# Reading an antibody interface with the protease Prp

Our target is the ribosomal processing cysteine protease Prp, from Mollicutes: MIKIVIKYNDKNIEQFNISGHANAGPYGQDLVCAAITGIVSGALNALDINYRDKVRLEVLDNEVIIQALDLNDKHLQTMLNMLKIQIHTITTQYPKNTQFKEVS

Our starting antibody Fv, with heavy (H:) and light (L:) chains each numbered sequentially, is: VH: QVQLVQSGAEVKKPGASVKVSCKAFGYTFTDAYIHWVRQAPGQGLEWVGWIYPGSGDTNYAQKFQGRVTMTRDTSISTAYMELSRLRSDDTAVYYCARQMKYRRRFDIWGQGTMVTVSS VL: DIQMTQSPSSVSASVGDRVTIACRASESVYSQLNWYQQRPGKAPQLLIYAASFLHSGVPSRFSGSGSGTDFTLTINSLQPEDFATYYCQQHKNGSWTFGGGTKLEIK

Structure prediction before any mutation:
Amino acid sequence: MIKIVIKYNDKNIEQFNISGHANAGPYGQDLVCAAITGIVSGALNALDINYRDKVRLEVLDNEVIIQALDLNDKHLQTMLNMLKIQIHTITTQYPKNTQFKEVS
Amino acid sequence: QVQLVQSGAEVKKPGASVKVSCKAFGYTFTDAYIHWVRQAPGQGLEWVGWIYPGSGDTNYAQKFQGRVTMTRDTSISTAYMELSRLRSDDTAVYYCARQMKYRRRFDIWGQGTMVTVSS
Amino acid sequence: DIQMTQSPSSVSASVGDRVTIACRASESVYSQLNWYQQRPGKAPQLLIYAASFLHSGVPSRFSGSGSGTDFTLTINSLQPEDFATYYCQQHKNGSWTFGGGTKLEIK
């Protein structure tokens, strides 16, 4: 089960927590995990290159944390909303392997 | 088990160069930055620069630009810092330190290498 | 460049005391601040990252607080092994700048 929790402060995305493991495929490949990993890895690189001063990034064994440090940067919020939509595109297609939750 | 092991102490004359090595153990060498930090006797810590062994990319503090070169050999999981045109005020302990990608902190440090520059 | 100012430069304290060490940035670094401990003759060790998160294995008597320009490291109930020099470090803009250090000495 891959769990995605998105925390908001008012209308702005404050944090992503992406954790767990998807059991989506018996033949040695977890396609849901691969899709989410690809999306998240690309986002980590883009944020680290373009917004390094305005984000906190943690890559742990089974968890990725992406935290906005400047909630009022509109370009950063646009990138974070793109990340949300990319993740949600996958979770909508694979509801048995994913949990997508938005909290305030 | 995760550790960085540095080469031994060096004594150099002004105008010479020194090359300090830093060998990584217990993690994937190409997944983390190696930073170099120096400390003159009785003084604080001074950042010199970093290398990313996965790409070979480097970034140097302005003070050292033109005098420092950082390299690596991924086949032996070893990073190097070479400082040229040495002066007496380059006398310091030189540390290497690991920064895991995206985790902006130095979580593992080498033991330090004393470099003494004297005439 | 972002200047980091630590105060005091040294402090004398006894085992069991509570000590606070301040670190000030010349401009906002948000929460991009780490704390390191350096015992005499040893390499520095990470204590706190992102202003307030304890590194794995660091005793809970250590805590960090602050954001923007003003940061503190607090040590509750000092132990003999806590007598060391403490450095803050900012990492905004890919610039890695240490404070001048605070030496904590036994009284």

Every structure and effect we discuss comes from comparing computed models of the complex, and none is measured.

## Variant 1

Introducing Y to F at position L:49 is predicted to impair binding. This framework tyrosine only grazes target E58, yet without its hydroxyl the binder cannot be placed with confidence. So faint a contact does not explain the loss.

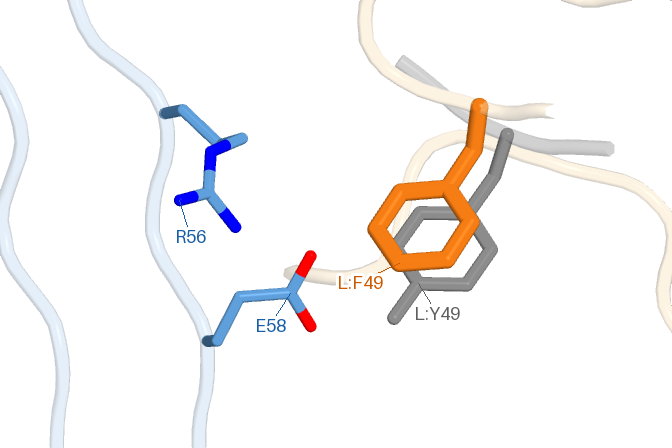
Y to F at position L:49, with the old side chain in gray, the new one in orange, and target R56 and E58 in blue. Dashes in these pictures mark polar contacts in a single prediction; a bond that most other predictions lack is treated as absent in the text.

## Variant 2

With Y to Q at position L:30, we expect binding to decrease relative to the running best. The tyrosine, in CDR-L1, rests against target D53, while the glutamine variant has no reliable placement. A flexible amide may be a poor substitute for the broad face of a ring.

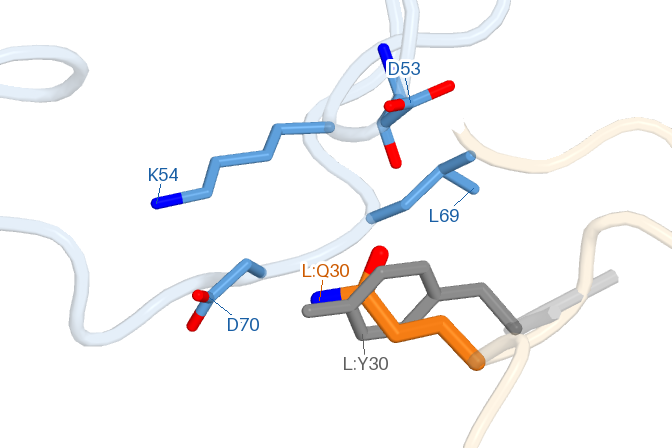
Y to Q at position L:30, beside target D53, K54, L69 and D70.

## Variant 3

The variant with Y to H at position L:30 is predicted to bind less tightly than the running best. Histidine does offer a ring, but the model is too uncertain to say whether it still meets target D53. A smaller, more polar ring is apparently not enough.

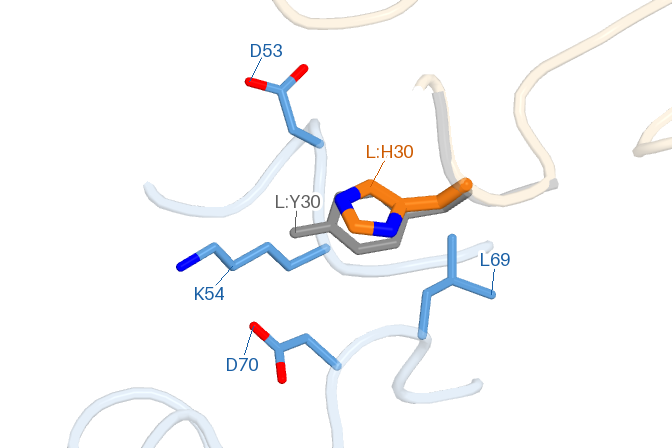
Y to H at position L:30, laid onto the earlier design's pose, with target D53, K54, L69 and D70.

## Variant 4

In terms of predicted binding, R to Y at position H:103 is a step backward. This CDR-H3 arginine hydrogen-bonds to the backbone of target V59, in a strand. With tyrosine we get no trustworthy arrangement, perhaps because a bulky, rigid ring fits poorly against that backbone.

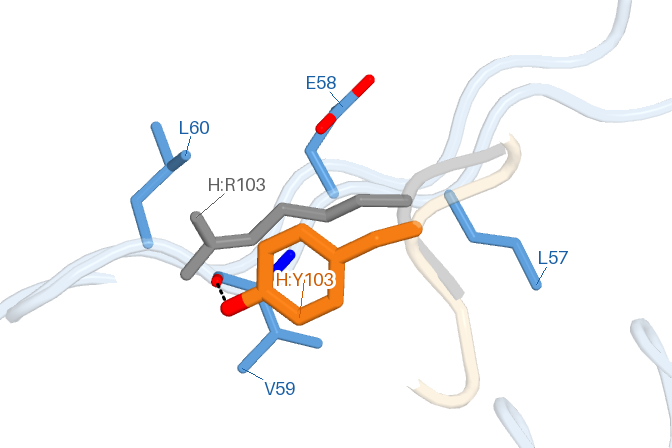
R to Y at position H:103, beside target L57, E58, V59 and L60.

## Variant 5

Introduced together, Y to T at position H:102, R to L at position H:103, R to H at position H:104 and Y to F at position L:49 are predicted to impair binding.

Consider what the original residues do. H:Y102 lies against target L44, N45, D48, L57 and V59, spanning helix and strand, and hydrogen-bonds to that asparagine. H:R103 bonds to the target backbone, H:R104 forms a salt bridge with target D48, and L:Y49 brushes target E58. The new complex is uncertain, and we cannot divide the blame among the mutations.

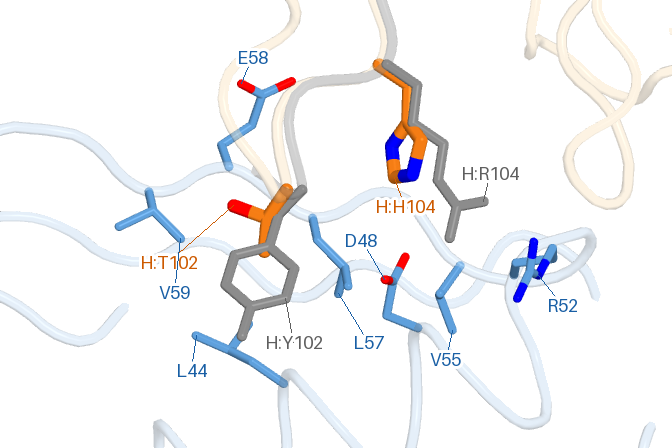
Y to T at position H:102 and R to H at position H:104, laid onto the earlier design's pose, with target residues including L44, D48, R52 and V59.

## Variant 6

Once we make R to Y at position H:104, binding is expected to fall below the running best. Besides pairing with target D48, this arginine lies along target R52 and hydrogen-bonds to its backbone, despite their like charges. The variant has no dependable placement. Tyrosine cannot form a salt bridge, which suggests that the pairing is worth the nearby repulsion.

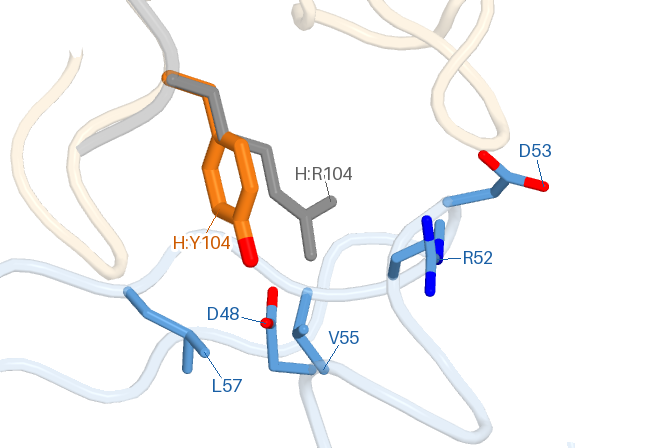
R to Y at position H:104, laid onto the earlier design's pose, with target D48, R52, D53, V55 and L57.

## Variant 7

The variant carrying Q to Y at position L:32 is modelled as binding less tightly than the running best. This CDR-L1 glutamine hydrogen-bonds to the backbone of target R52 and touches target D53. We cannot say where the tyrosine settles, but it may be too large to sit against this target loop.

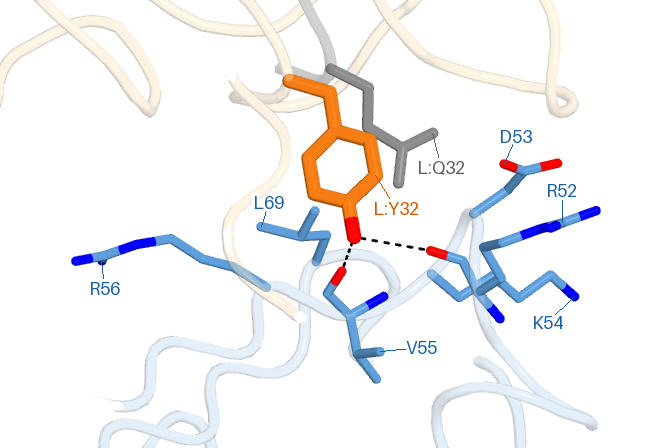
Q to Y at position L:32, with target residues including R52, D53 and L69.

## Variant 8

For predicted binding, G to R at position L:94 is an improvement over the running best. The glycine, in CDR-L3, hardly reaches target R52 and D53, and the arginine makes no consistent contact, so direct interactions do not explain the gain.

The changes lie elsewhere. L:Q32 now meets target L69, and L:H91 gains a backbone hydrogen bond to target R52. Meanwhile H:Y102 loses its hydrogen bond to target N45, and target D53 loses its packing with L:Y30 and its backbone hydrogen bond with L:N93. Replacing a flexible glycine may shift how the loops sit. We carry this variant forward as the running best.

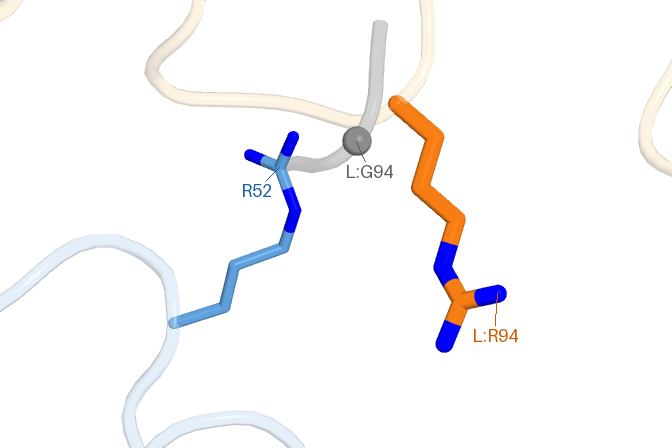
G to R at position L:94, with target R52.

## Variant 9

Introducing Y to S at position L:30 is predicted to impair binding severely. Notice that the tyrosine has different partners in our new running best: it lies against target L69 and D70 and hydrogen-bonds to the aspartate. With serine, the binder's position is unresolved. Serine keeps a hydroxyl but probably lacks the reach and surface for either job.

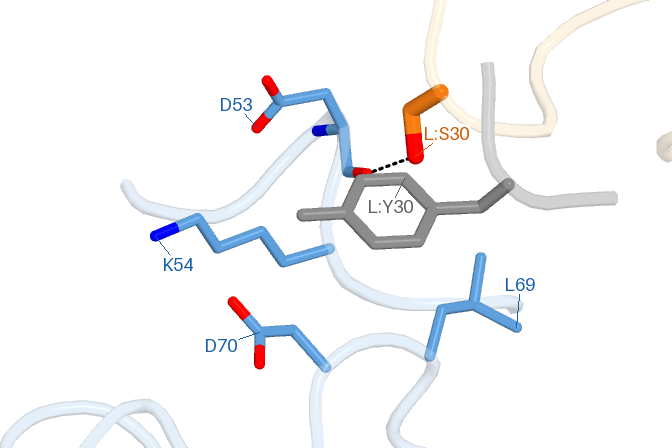
Y to S at position L:30, beside target D53, K54, L69 and D70.

## Variant 10

With R to L at position H:105, we expect binding to drop far below the running best. This CDR-H3 arginine forms a salt bridge with target E58, and the leucine variant yields no convincing complex. The likely cost is that an acidic side chain on the target strand loses its positive partner.

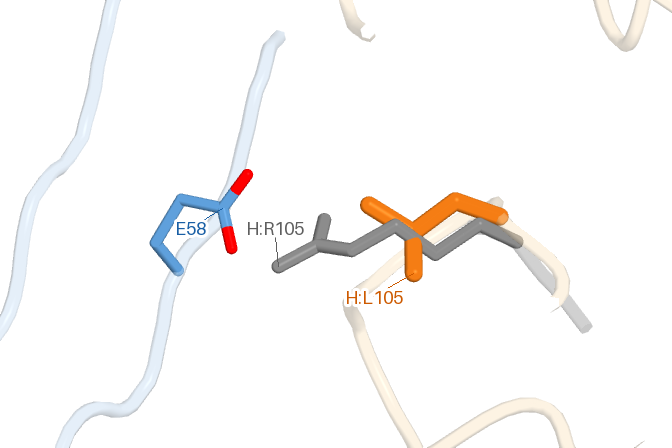
R to L at position H:105, with target E58.

## Variant 11

The variant with Q to R at position L:32 is predicted to bind far less tightly than the running best. The glutamine now rests on target L69, while the arginine's contacts cannot be assigned. Both tyrosine and arginine are larger than glutamine, so limited room is a plausible common explanation.

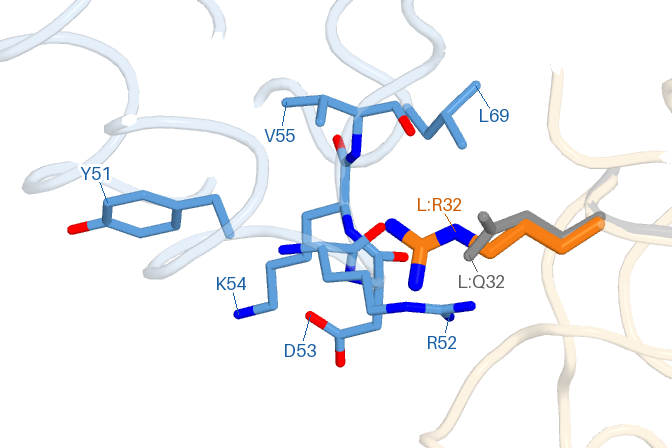
Q to R at position L:32, laid onto the earlier design's pose, with target residues including R52, D53, K54 and L69.

## Variant 12

In terms of computed binding, Y to W at position L:30 is a large step backward. Tryptophan is aromatic, but it is bulkier than the tyrosine that fits against target L69 and D70, and it has no hydroxyl to offer the aspartate. Without a reliable structure, we can only infer that the particular shape of tyrosine matters.

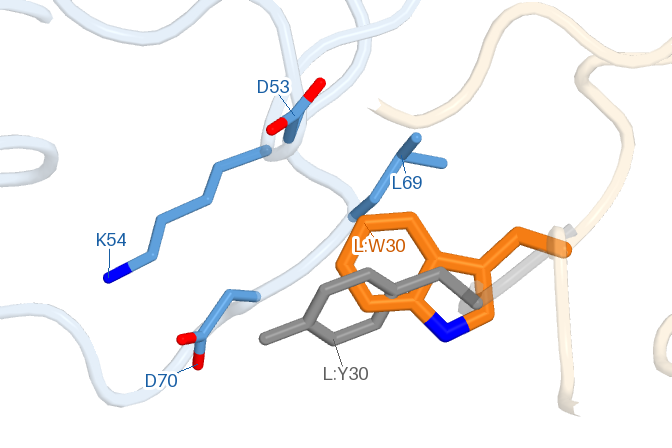
Y to W at position L:30, beside target D53, K54, L69 and D70.

## Variant 13

When combined, R to Y at position H:103, R to H at position H:104, A to D at position L:50 and W to Y at position L:96 are predicted to impair binding greatly.

In the running best, H:R103 bonds to the backbone of target V59 and touches target L60. H:R104 pairs with target D48 and bonds to the backbone of target R52 and V55. L:A50, in CDR-L2, skims target R56, and L:W96, in CDR-L3, leans on target R52. We cannot follow these contacts into the poorly defined new complex. Losing the salt bridge may contribute, but no mutation is isolated here.

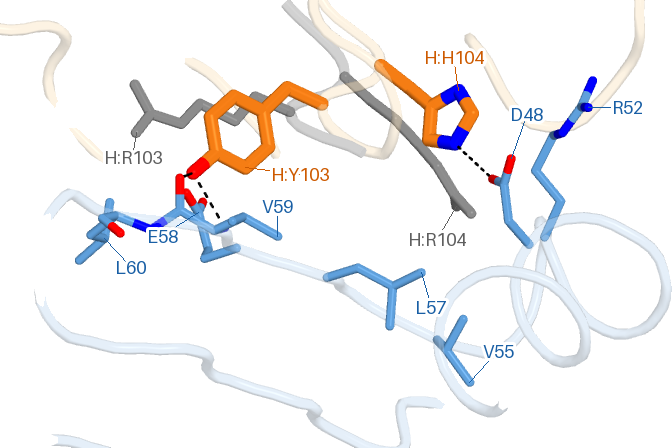
R to H at position H:104 and R to Y at position H:103, with target residues including D48, R52, V59 and L60.

## Variant 14

Once we make Y to L at position H:33, binding is expected to decrease sharply from the running best. This CDR-H1 tyrosine only just reaches target D48, yet leucine leaves the binder's placement in doubt. The contact does not account for so large an effect, though the ring might support the neighboring binder loops.

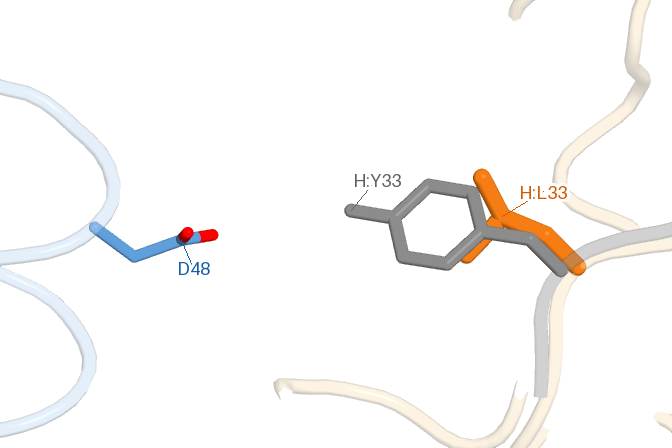
Y to L at position H:33, with target D48.

## Variant 15

The variant with Y to K at position L:30 is modelled as binding much less tightly than the running best. You might imagine lysine pairing with target D70, but no dependable arrangement emerges. A positive charge apparently cannot replace the tyrosine's combination of packing against target L69 and D70 and hydrogen bonding.

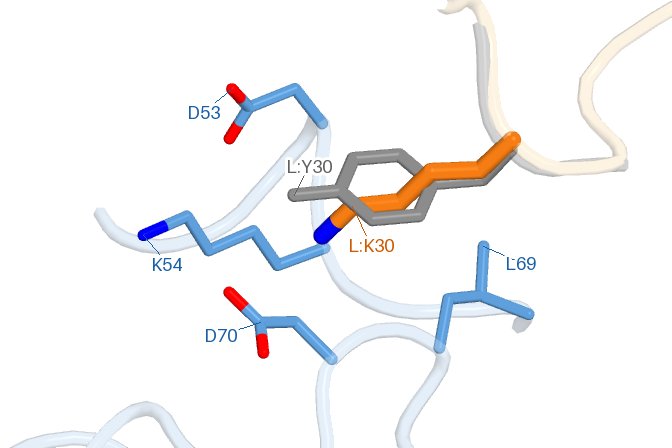
Y to K at position L:30, laid onto the earlier design's pose, with target D53, K54, L69 and D70.

## Variant 16

For predicted binding, R to N at position H:103 improves on the running best. Asparagine keeps the hydrogen bond to the backbone of target V59 and gives up the packing against target L60, so no added contact explains the gain. A short polar side chain may lose less freedom on binding than arginine, while avoiding the bulk of tyrosine. We carry it forward alongside L:R94.

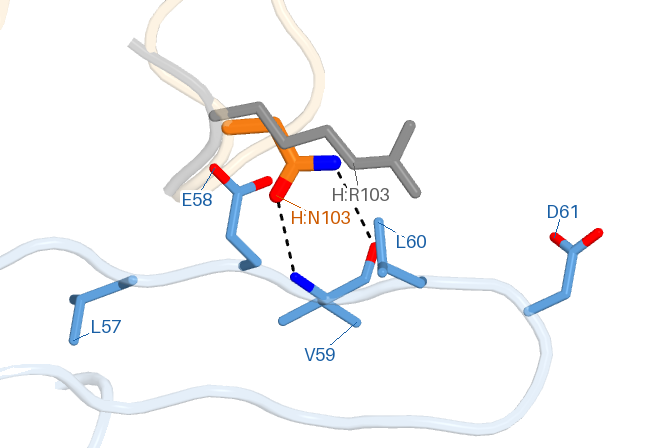
R to N at position H:103, beside target L57, E58, V59, L60 and D61.

## Variant 17

Introduced together, Y to F at position H:102, S to I at position L:31, K to R at position L:92 and R to G at position L:94 are predicted to improve binding.

H:F102 covers target L44, N45, D48, L57 and V59 just as the tyrosine does, so this partly hydrophobic patch seems not to need the hydroxyl. In CDR-L1, L:I31 packs against target L69, which serine scarcely reaches, bringing two nonpolar side chains together. In CDR-L3, L:R92 stays against target D53 but lacks the lysine's backbone hydrogen bond to target R52. The restored L:G94 has no lasting contact, where arginine grazes target R52. Elsewhere, H:K101 gains a hydrogen bond to target N45.

The credit belongs to the whole set, and this variant becomes the running best.

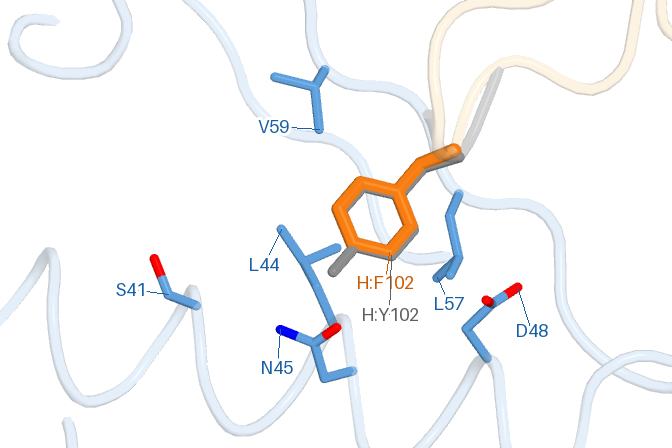
Y to F at position H:102, with target S41, L44, N45, D48, L57 and V59.

## Variant 18

With G to R at position L:94 made again, we expect binding to stay about level with the running best. Glycine has no regular partner on the target, and arginine only brings its charge near the like charge of target R52. The benefit seen in variant 8 therefore seems to depend on the surrounding sequence. We keep the glycine.

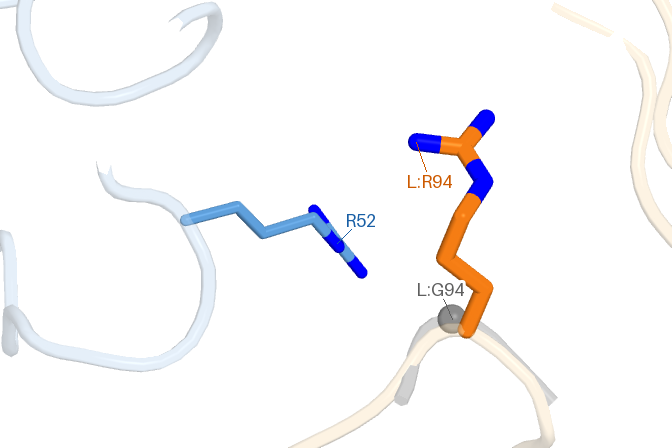
G to R at position L:94, shown with target R52.

## The resulting design

Our best design overall is variant 17: VH: QVQLVQSGAEVKKPGASVKVSCKAFGYTFTDAYIHWVRQAPGQGLEWVGWIYPGSGDTNYAQKFQGRVTMTRDTSISTAYMELSRLRSDDTAVYYCARQMKFNRRFDIWGQGTMVTVSS VL: DIQMTQSPSSVSASVGDRVTIACRASESVYIQLNWYQQRPGKAPQLLIYAASFLHSGVPSRFSGSGSGTDFTLTINSLQPEDFATYYCQQHRNGSWTFGGGTKLEIK

It differs from the start by Y to F at position H:102, R to N at position H:103, S to I at position L:31 and K to R at position L:92. It is predicted to bind far better than the start, and its interface is modelled with confidence.

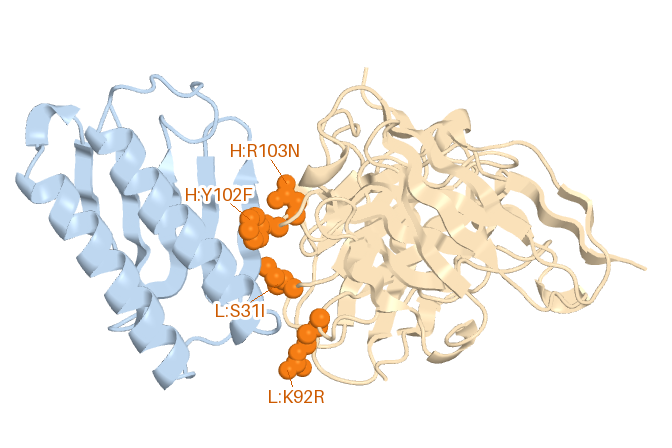
The whole final complex, with the target in pale blue, the binder in pale orange, and side chains that differ from the start as orange spheres.

## What this target wants from a binder

The predictions favor a CDR-H3 that spans the target's helix and strand. An aromatic ring at H:102 covers the patch around target L44, L57 and V59, while H:K101 hydrogen-bonds to target N45. At H:103, a compact polar asparagine suits the backbone of target V59. Arginines at H:104 and H:105 supply the positive partners for target D48 and E58.

On the light chain, they favor surrounding target L69 with tyrosine at L:30, glutamine at L:32 and a nonpolar side chain at L:31. L:F53 rests on target R56, and L:R92 on target D53. The support for H:F102, L:I31 and L:R92 comes only as a group, and arginine at L:94 helps in one setting but is neutral in another.

The models argue against removing either salt bridge, putting tyrosine at H:103, enlarging L:32, or replacing L:Y30, even with another ring. They also favor keeping L:Y49 and H:Y33, which reminds us that a residue with very little target contact can still be costly to change.